# A minibinder on the Pam3 plug gp18 domain

The starting design is a 75-residue minibinder of three helices, which lays its third helix across a patch of strands and loops on the target. That target is a cyanophage baseplate Pam3 plug gp18 domain-containing protein from Myxococcia. Every structure and binding outcome described here is computed, and none is measured.

Target sequence: MIFTVPCTPDGASRWTQTSALDGVNFVLTFDWNQRMGRWMLSLADSRGGAIRSGMILNVDVPLLRGVVDSRRPRGELVVMDASGAGDLDPGFSDLGSRFLLLYLDAAELGR

Starting binder: SFLEKRKKQLEELIDEAREAYRNKTGTEEIVKEIERKGEKVMRQFAKENGGKPNNEIQALRVLLKPILSNIRAAQ

A model of the two together, with the target as the first chain:
């Protein structure tokens, strides 16, 4: 199944949320990097143990590629440009609107 | 509708990619053919939908990419 991970920053440049991926809770931290002009995502287990930090949110990039930590979700996280334009990556104000964070579960990936 | 038709075509390409990955029968020729067909479906949808995006169509396009990447990495 393909899921939209809710992103509701409410004007914040940094927030943490718990998201269930394949029925397992993960801690997601979103941090706006003003110097780069990009959102960063950090992934941790339900106890706050870091799995992968500082992933830049670019469109169509599988964020968990190369993550070998056994605690990681079995699927994949990818940002989609819902506008279809394909000309930009998520800006400060349009993560969760134009740009959607998707979770592609292991079944969808054929795993 | 044309939306349901294009969704089904993309789903069939995704199933082809999953099968090739799962069975380790994927080749670069198969990956390129699936990519070509997927691009054709996207062009047909764009014409039919007046150039407007659709989230379901886009999500299927996004899903196909990592599966094809997995096939290439397994070669």
């Amino acid at each position: 199944m393909i899921f939209t991970v809710p992103c509701t920053p409410d004007g914040a440049s940094r927030w943490t949320q718990t998201s269930a991926l394949d029925g397992v809770n993960f801690v997601l931290t979103f941090d706006w990097n003003q110097r780069m002009g990009r959102w960063m995502l950090s992934l941790a287990d339900s106890r706050g143990g870091a799995i992968r930090s500082g992933m830049i949110l670019n469109v169509d990039v599988p964020l968990l590629r190369g993550v070998v930590d056994s605690r990681r979700p079995r699927g994949e996280l990818v940002v989609m440009d819902a506008s279809g334009a394909g000309d930009l990556d998520p800006g400060f104000s349009d993560l969760g609107s134009r740009f959607l964070l998707l979770y592609l579960d292991a079944a969808e990936l054929g795993r | 509708s044309f939306l349901e038709k294009r969704k089904k075509q993309l789903e069939e390409l995704i199933d082809e990619a999953r099968e090739a990955y799962r069975n380790k029968t994927g080749t670069e020729e198969i990956v390129k053919e699936i990519e070509r067909k997927g691009e054709k479906v996207m062009r047909q949808f764009a014409k039919e939908n007046g150039g407007k995006p659709n989230n379901e169509i886009q999500a299927l396009r996004v899903l196909l990419k990592p599966i094809l990447s997995n096939i290439r990495a397994a070669q």

From helix 3, the binder's Gln58, Ala59, Val62, Leu63, Pro66 and Ile67 cover a mostly hydrophobic surface formed by the target's Ile2, Val78, Met80, Leu104, Glu108 and Leu109. Alongside, binder Arg61 and Lys65 make salt bridges to target Asp60. Binder Pro53, in a loop, rests on target Ser83, while Arg18 reaches from helix 1 to the target's C-terminal end.

Each step alters the best design so far, which I call the reference, and is compared with it.

## Helix 1 and the target's C-terminal end

The first step puts glutamine in place of the binder's Arg22, which only grazes target Gly110. The predicted consequence for complex formation is a gain. Gln22 settles against Gly110 and hydrogen-bonds to its backbone. Glycine offers no side chain to hold, so a polar group that reaches the main chain is probably the natural partner. This design becomes the reference.

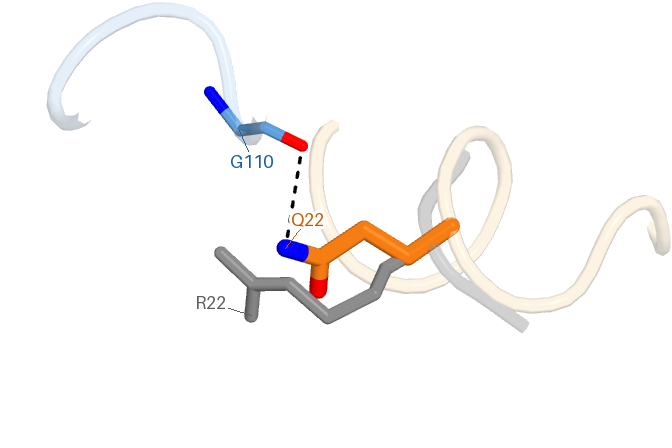
Glutamine in place of Arg22 near Gly110, with the old side chain gray, the new one orange and target residues blue. Here and below, any dashes link polar atoms that lie close in one sampled model; the description keeps to bonds found in a majority of the models.

Next come two changes together, glutamate in place of the binder's Arg18 and of its Ala59. The arginine forms a salt bridge with target Glu108, hydrogen-bonds to that residue's backbone and lies against Gly110; the alanine touches target Ile2. What the pair does, basically, is reduce predicted binding sharply. No reliable docked arrangement emerges. One glutamate would face another acid and the other a hydrophobic side chain, so either could be responsible. Neither is kept.

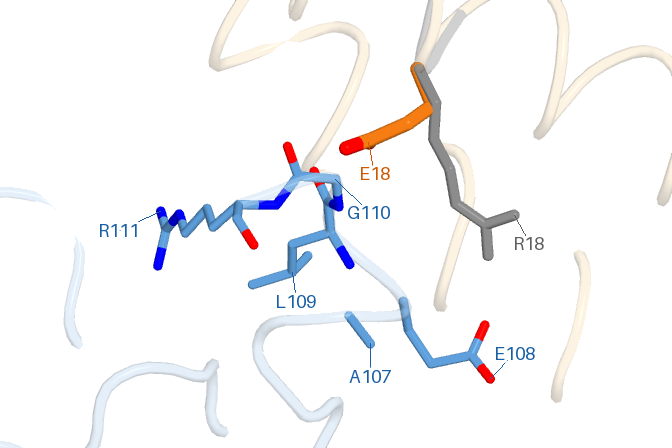
Glutamate in place of Arg18, overlaid on the earlier design's pose, beside target residues Ala107 to Arg111.

## Along helix 3 and its neighbouring helix

Now isoleucine goes in place of the binder's Val62, which sits on target Val78 and Met80. Probably, going by the prediction, this leaves the binder holding the target far less tightly. Its position on the target becomes uncertain. Isoleucine adds just one carbon, so I suspect a close fit with no room to spare. Valine stays.

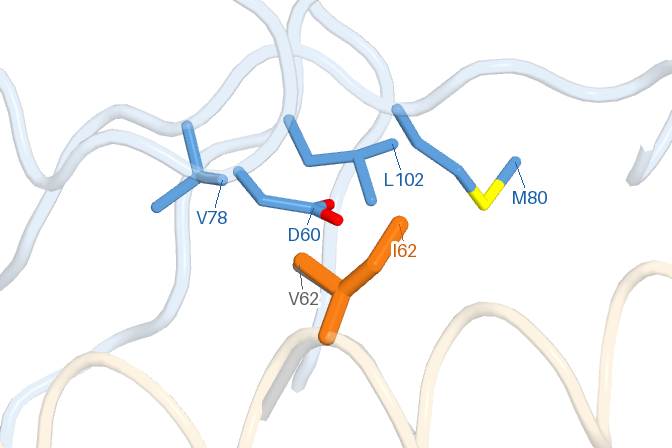
Isoleucine in place of Val62, with target Asp60, Val78, Met80 and Leu102.

Further along the helix, we try aspartate in place of the binder's Asn70, which has only a glancing contact with target Arg111. The Asp70 form is predicted to grip the target more tightly. It makes a salt bridge with Arg111, and since the side chain's shape hardly changes, the new charge is the likely reason. The reference now carries Gln22 and Asp70.

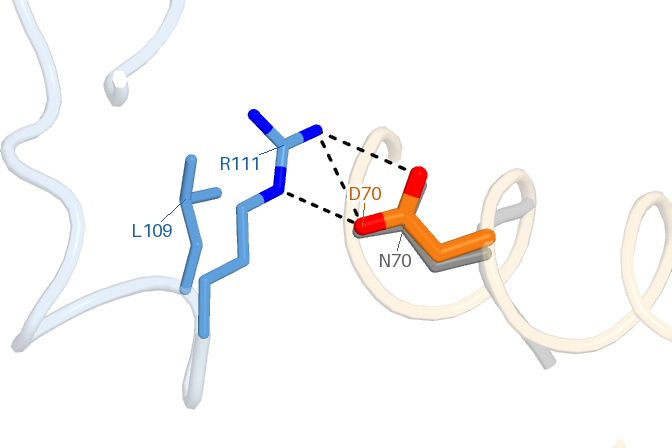
Aspartate in place of Asn70, with target Leu109 and Arg111.

On helix 2, arginine goes in place of the binder's Ala46, which has no consistent contact with the target. For complex formation, the prediction is essentially no difference. Arg46 does reach the backbone of target Gly84 with a hydrogen bond, but tethering a long, flexible side chain at the rim may cost about as much as it returns. The reference keeps alanine.

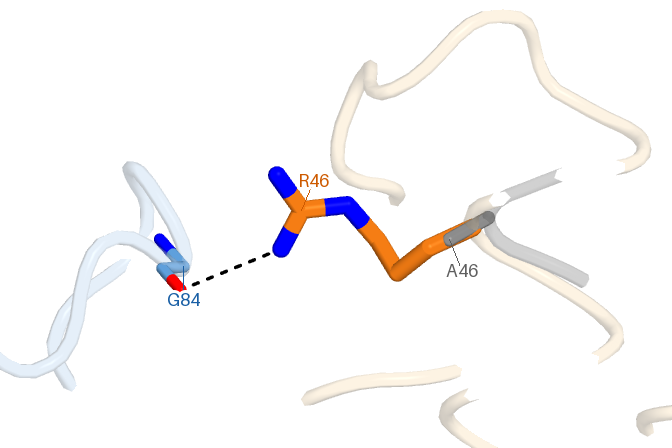
Arginine in place of Ala46, near target Gly84.

Back on helix 3, the change is glutamate in place of the binder's Gln58, which lies against target Met80. What this does, basically, is boost predicted binding. Glu58 lies against the same methionine and finds no new partner, so the contacts don't explain the gain. It joins the reference.

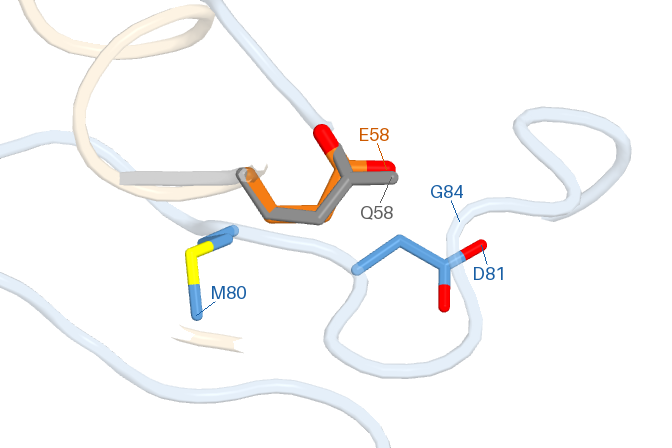
Glutamate in place of Gln58, with target Met80, Asp81 and Gly84.

The following step puts glutamate in place of the binder's Leu63, which nestles among target Ile2, Leu104 and Glu108. This probably leaves the binder far more loosely attached, according to the calculation. It has no well-defined bound position. A carboxylate here would have to give up water to sit among hydrophobic groups, with another acid next door, which seems a sufficient explanation. Leucine is retained.

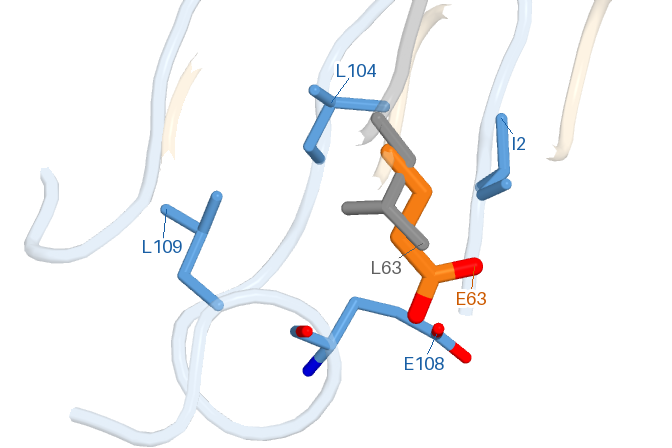
Glutamate in place of Leu63, overlaid on the earlier design's pose, with target Ile2, Leu104, Glu108 and Leu109.

## Around Glu108, Gly110 and Arg111

Here isoleucine goes in place of the binder's Arg18, the partner of target Glu108 and Gly110. The Ile18 form is predicted to grip the target far less tightly. The model cannot place it with confidence. Isoleucine's side chain offers neither a salt bridge nor a hydrogen bond, so the arginine's polar hold on Glu108 looks important in its own right. Arg18 stays.

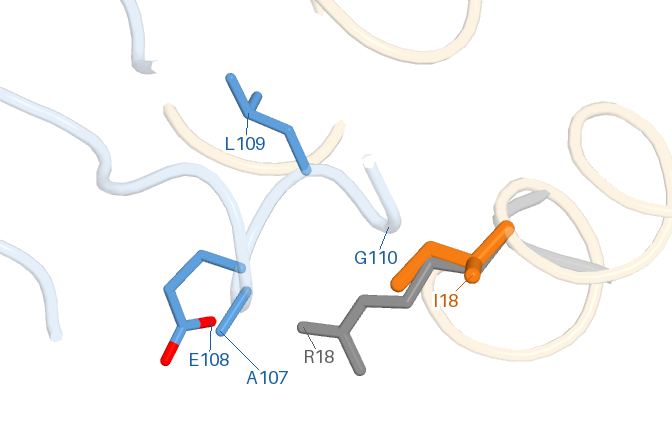
Isoleucine in place of Arg18, overlaid on the earlier design's pose, beside target residues Ala107 to Gly110.

Then we have glutamate in place of the binder's Asp70, which pairs with target Arg111. The computed consequence for complex formation is a large loss. No dependable bound structure is found, although the charge is unchanged. Asparagine and aspartate are both short, and I infer that the extra methylene puts the carboxylate somewhere this site cannot accommodate. The reference keeps aspartate.

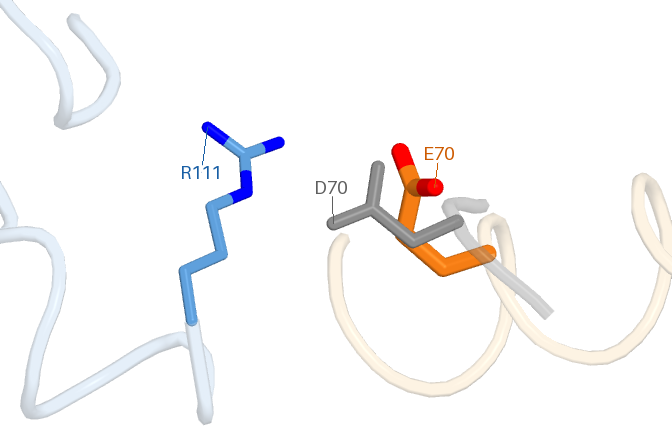
Glutamate in place of Asp70, near target Arg111.

On helix 1, leucine goes in place of the binder's Gln22, which hydrogen-bonds to the backbone of target Gly110. What leucine does, basically, is cut predicted binding steeply. It merely brushes Gly110, and the hydrogen bond is gone. The original arginine also lacks that bond and also does worse than glutamine, which supports the idea that the backbone contact is what counts. Gln22 remains.

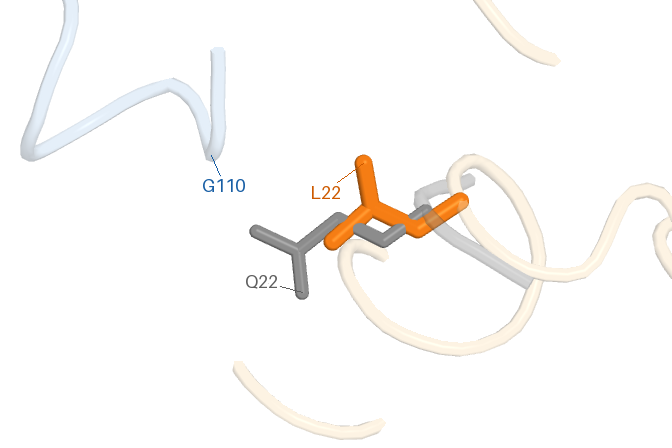
Leucine in place of Gln22, near target Gly110.

## The strand surface from Ile2 to Met80

This step combines serine in place of the binder's Ala59 with alanine in place of its Leu63. In the current reference, Ala59 only skims target Ile2 and Met80, while Leu63 contacts Ile2, Leu104 and Glu108. The pair probably leaves the binder holding on about as tightly, as modelled. Ser59 rests on Ile2, and Ala63 keeps Ile2 and Leu104 but loses Glu108. One change could be compensating for the other, but leucine's full bulk seems dispensable in this combination, which suggests that the trouble with glutamate at 63 is its charge. The reference is unchanged.

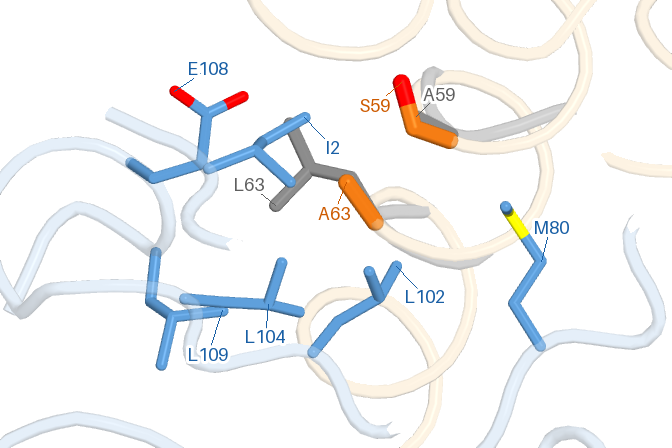
Alanine in place of Leu63 and serine in place of Ala59, with target Ile2, Met80, Leu102, Leu104, Glu108 and Leu109.

Next is lysine in place of the binder's Glu58, which lies on target Met80. The Lys58 form is expected to grip the target far less tightly. No convincing complex forms in the model. Positive charge may be unwelcome here, perhaps because the binder's own Arg61 is a turn away, but the contacts don't settle it. Glutamate stays.

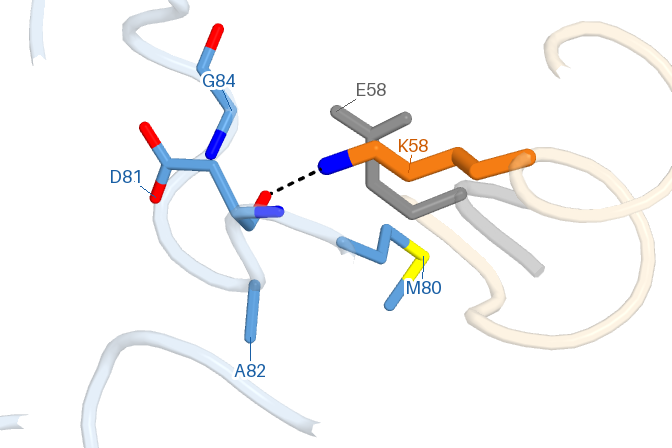
Lysine in place of Glu58, with target Met80, Asp81, Ala82 and Gly84.

## The flanks of the hydrophobic patch

We now put serine in place of the binder's Arg18, again altering the contact with target Glu108 and Gly110. For complex formation, the predicted result is a large loss. The binder has no clear placement. Serine can hydrogen-bond, but it is short and uncharged; taken with isoleucine, this suggests that the position needs arginine's reach and positive charge. Arg18 is retained.

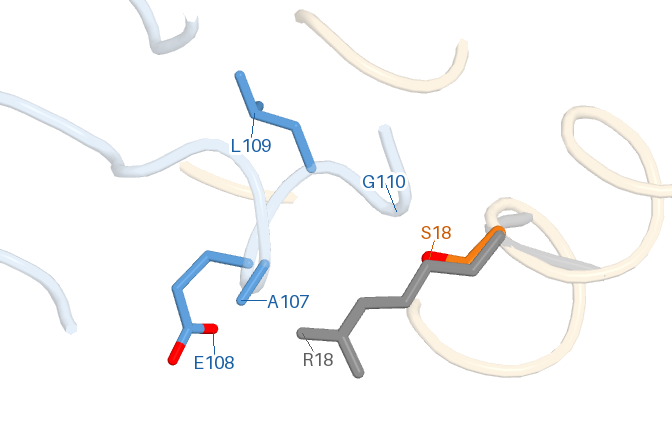
Serine in place of Arg18, overlaid on the earlier design's pose, beside target residues Ala107 to Gly110.

On the other flank, tyrosine goes in place of the binder's Arg61, which forms a salt bridge with target Asp60. What this change does, basically, is weaken predicted binding severely. The docking becomes unreliable. Tyrosine gives up the charge pairing and introduces a rigid ring, and either might account for the loss. The reference keeps Arg61.

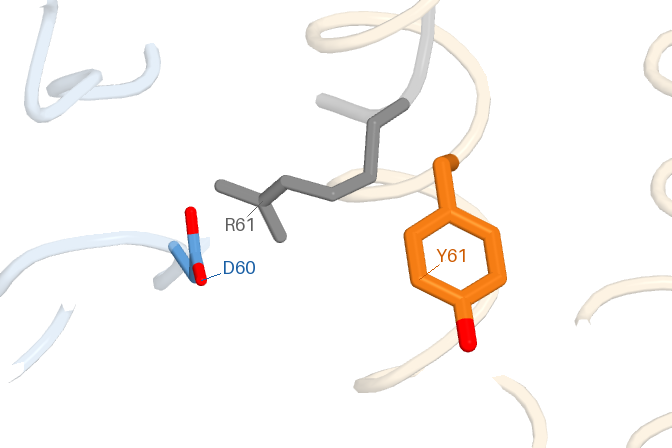
Tyrosine in place of Arg61, near target Asp60.

Then proline goes in place of the binder's Ser69, which in the reference hydrogen-bonds to target Arg65. Probably, on the computed evidence, this leaves the binder bound far less tightly. No trustworthy arrangement results. Proline removes the hydroxyl and cannot donate the usual helical hydrogen bond, so it may also distort a helix that already has a proline at 66. Serine stays.

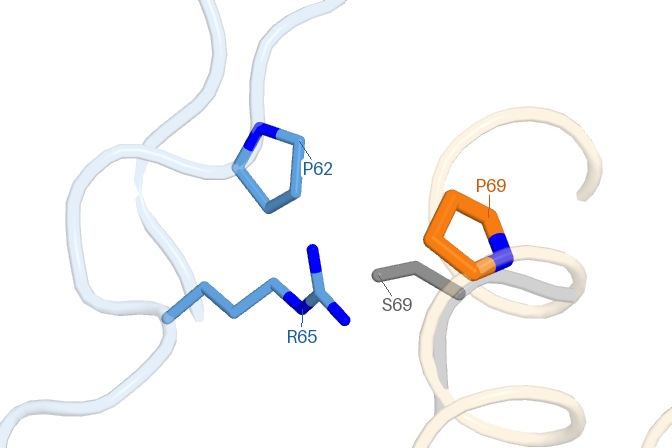
Proline in place of Ser69, overlaid on the earlier design's pose, with target Pro62 and Arg65.

## The face of helix 3

Two changes come together here: methionine in place of the binder's Ala59 and valine in place of its Pro66. The alanine lightly touches target Ile2 and Met80, and the proline sits on target Pro62, Leu104 and Leu109. The doubly changed form is predicted to grip the target more tightly.

Met59 lies across Ile2, Met80 and Leu102, while Val66 trades Pro62 for Val78 and keeps both leucines. Other binder residues adjust too. Lys65 gains a salt bridge to target Asp60, which it also has in the starting design. Ser69 adds a backbone hydrogen bond and Asp70 a salt bridge, both with target Arg65, while Leu63 loses Leu104. Fuller hydrophobic packing and a more regular helix are both plausible reasons, and I cannot credit either change alone. Both enter the reference.

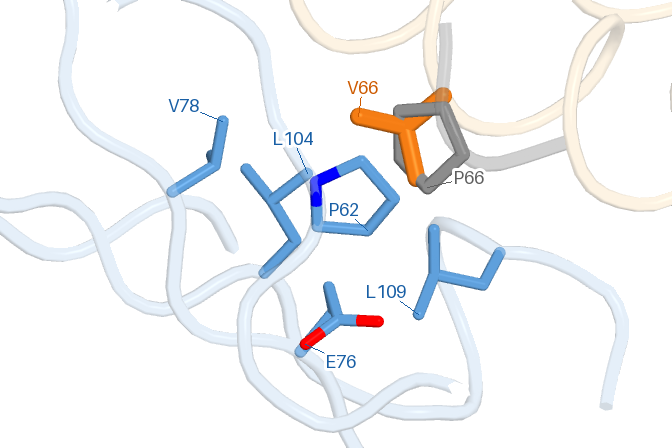
Valine in place of Pro66, with target Pro62, Glu76, Val78, Leu104 and Leu109.

Now valine goes in place of the binder's Met59, which touches target Ile2, Met80 and Leu102. The modelled consequence for complex formation is no real difference. Val59 keeps Ile2 and Met80 but no longer reaches Leu102. Binder Leu63 also loses Ile2, and Ser69 loses its backbone hydrogen bond to target Arg65. Methionine's extra reach therefore appears to be optional, though the reference keeps it.

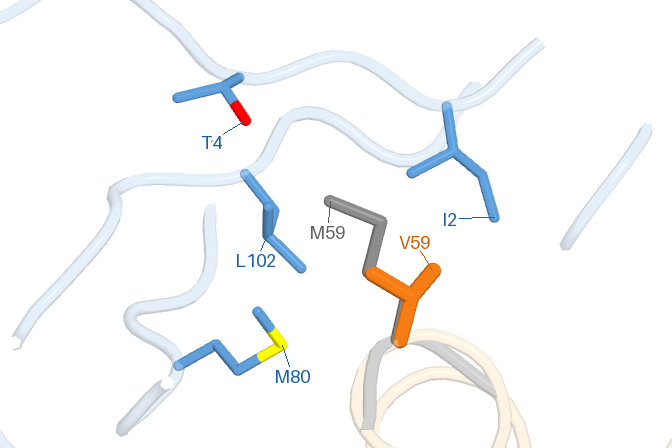
Valine in place of Met59, with target Ile2, Thr4, Met80 and Leu102.

Next door, histidine goes in place of the binder's Glu58, against target Met80. What histidine does, basically, is leave predicted binding about where it was. It rests on Met80 just as glutamate does. Histidine is usually mostly neutral, so a negative charge seems unnecessary here, even though lysine is poorly tolerated. Glu58 stays.

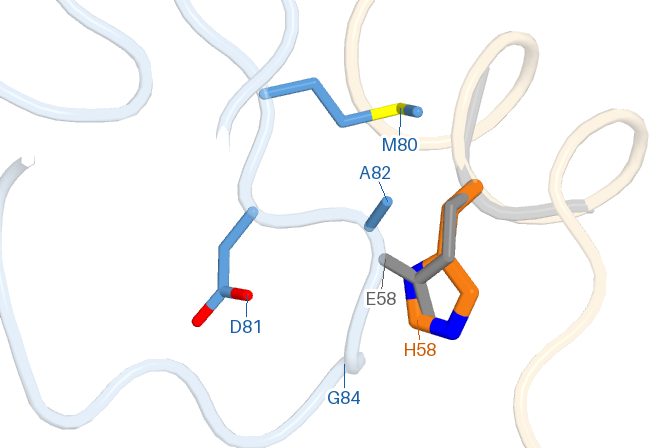
Histidine in place of Glu58, with target Met80, Asp81, Ala82 and Gly84.

## The whole interface

The best design overall carries Gln22, Glu58, Met59, Val66 and Asp70. It is predicted to bind far better than the starting design, and its interface is modelled with confidence.

Final binder: SFLEKRKKQLEELIDEAREAYQNKTGTEEIVKEIERKGEKVMRQFAKENGGKPNNEIEMLRVLLKVILSDIRAAQ

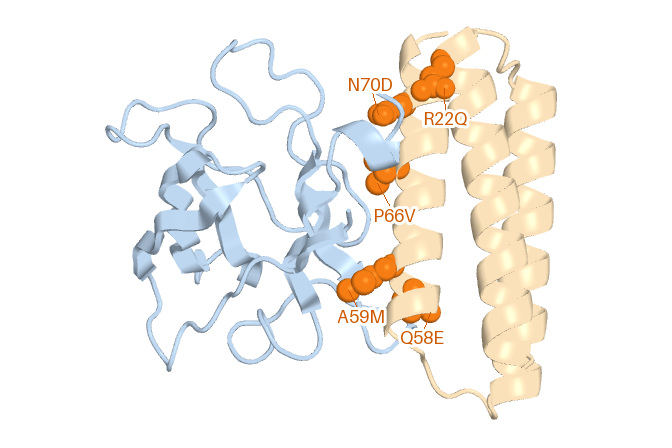
The whole final complex, with the target pale blue, the binder pale orange and the side chains that differ from the start as orange spheres.

The predictions favor a helix with a hydrophobic face over the target's Ile2, Val78, Met80, Leu104 and Leu109. On the binder, that means valine at 62, methionine or valine at 59 together with valine at 66, and a nonpolar residue at 63. Ile67 also covers target Leu109, though it is never varied. Binder position 58 does well with glutamate or histidine against target Met80.

Around that face, they favor closely matched polar partners: binder Arg18 for target Glu108, Gln22 for the Gly110 backbone, and Arg61, accompanied by the untested Lys65, for Asp60. Binder Ser69 meets target Arg65, and a short acid at 70 pairs with both Arg65 and Arg111.

They argue against giving up the arginine at binder position 18 or 61, or placing leucine at 22, lysine at 58, an acid at 63 or proline at 69. They also call for care over size, since one extra carbon at 62 or 70 is enough to undo the predicted complex.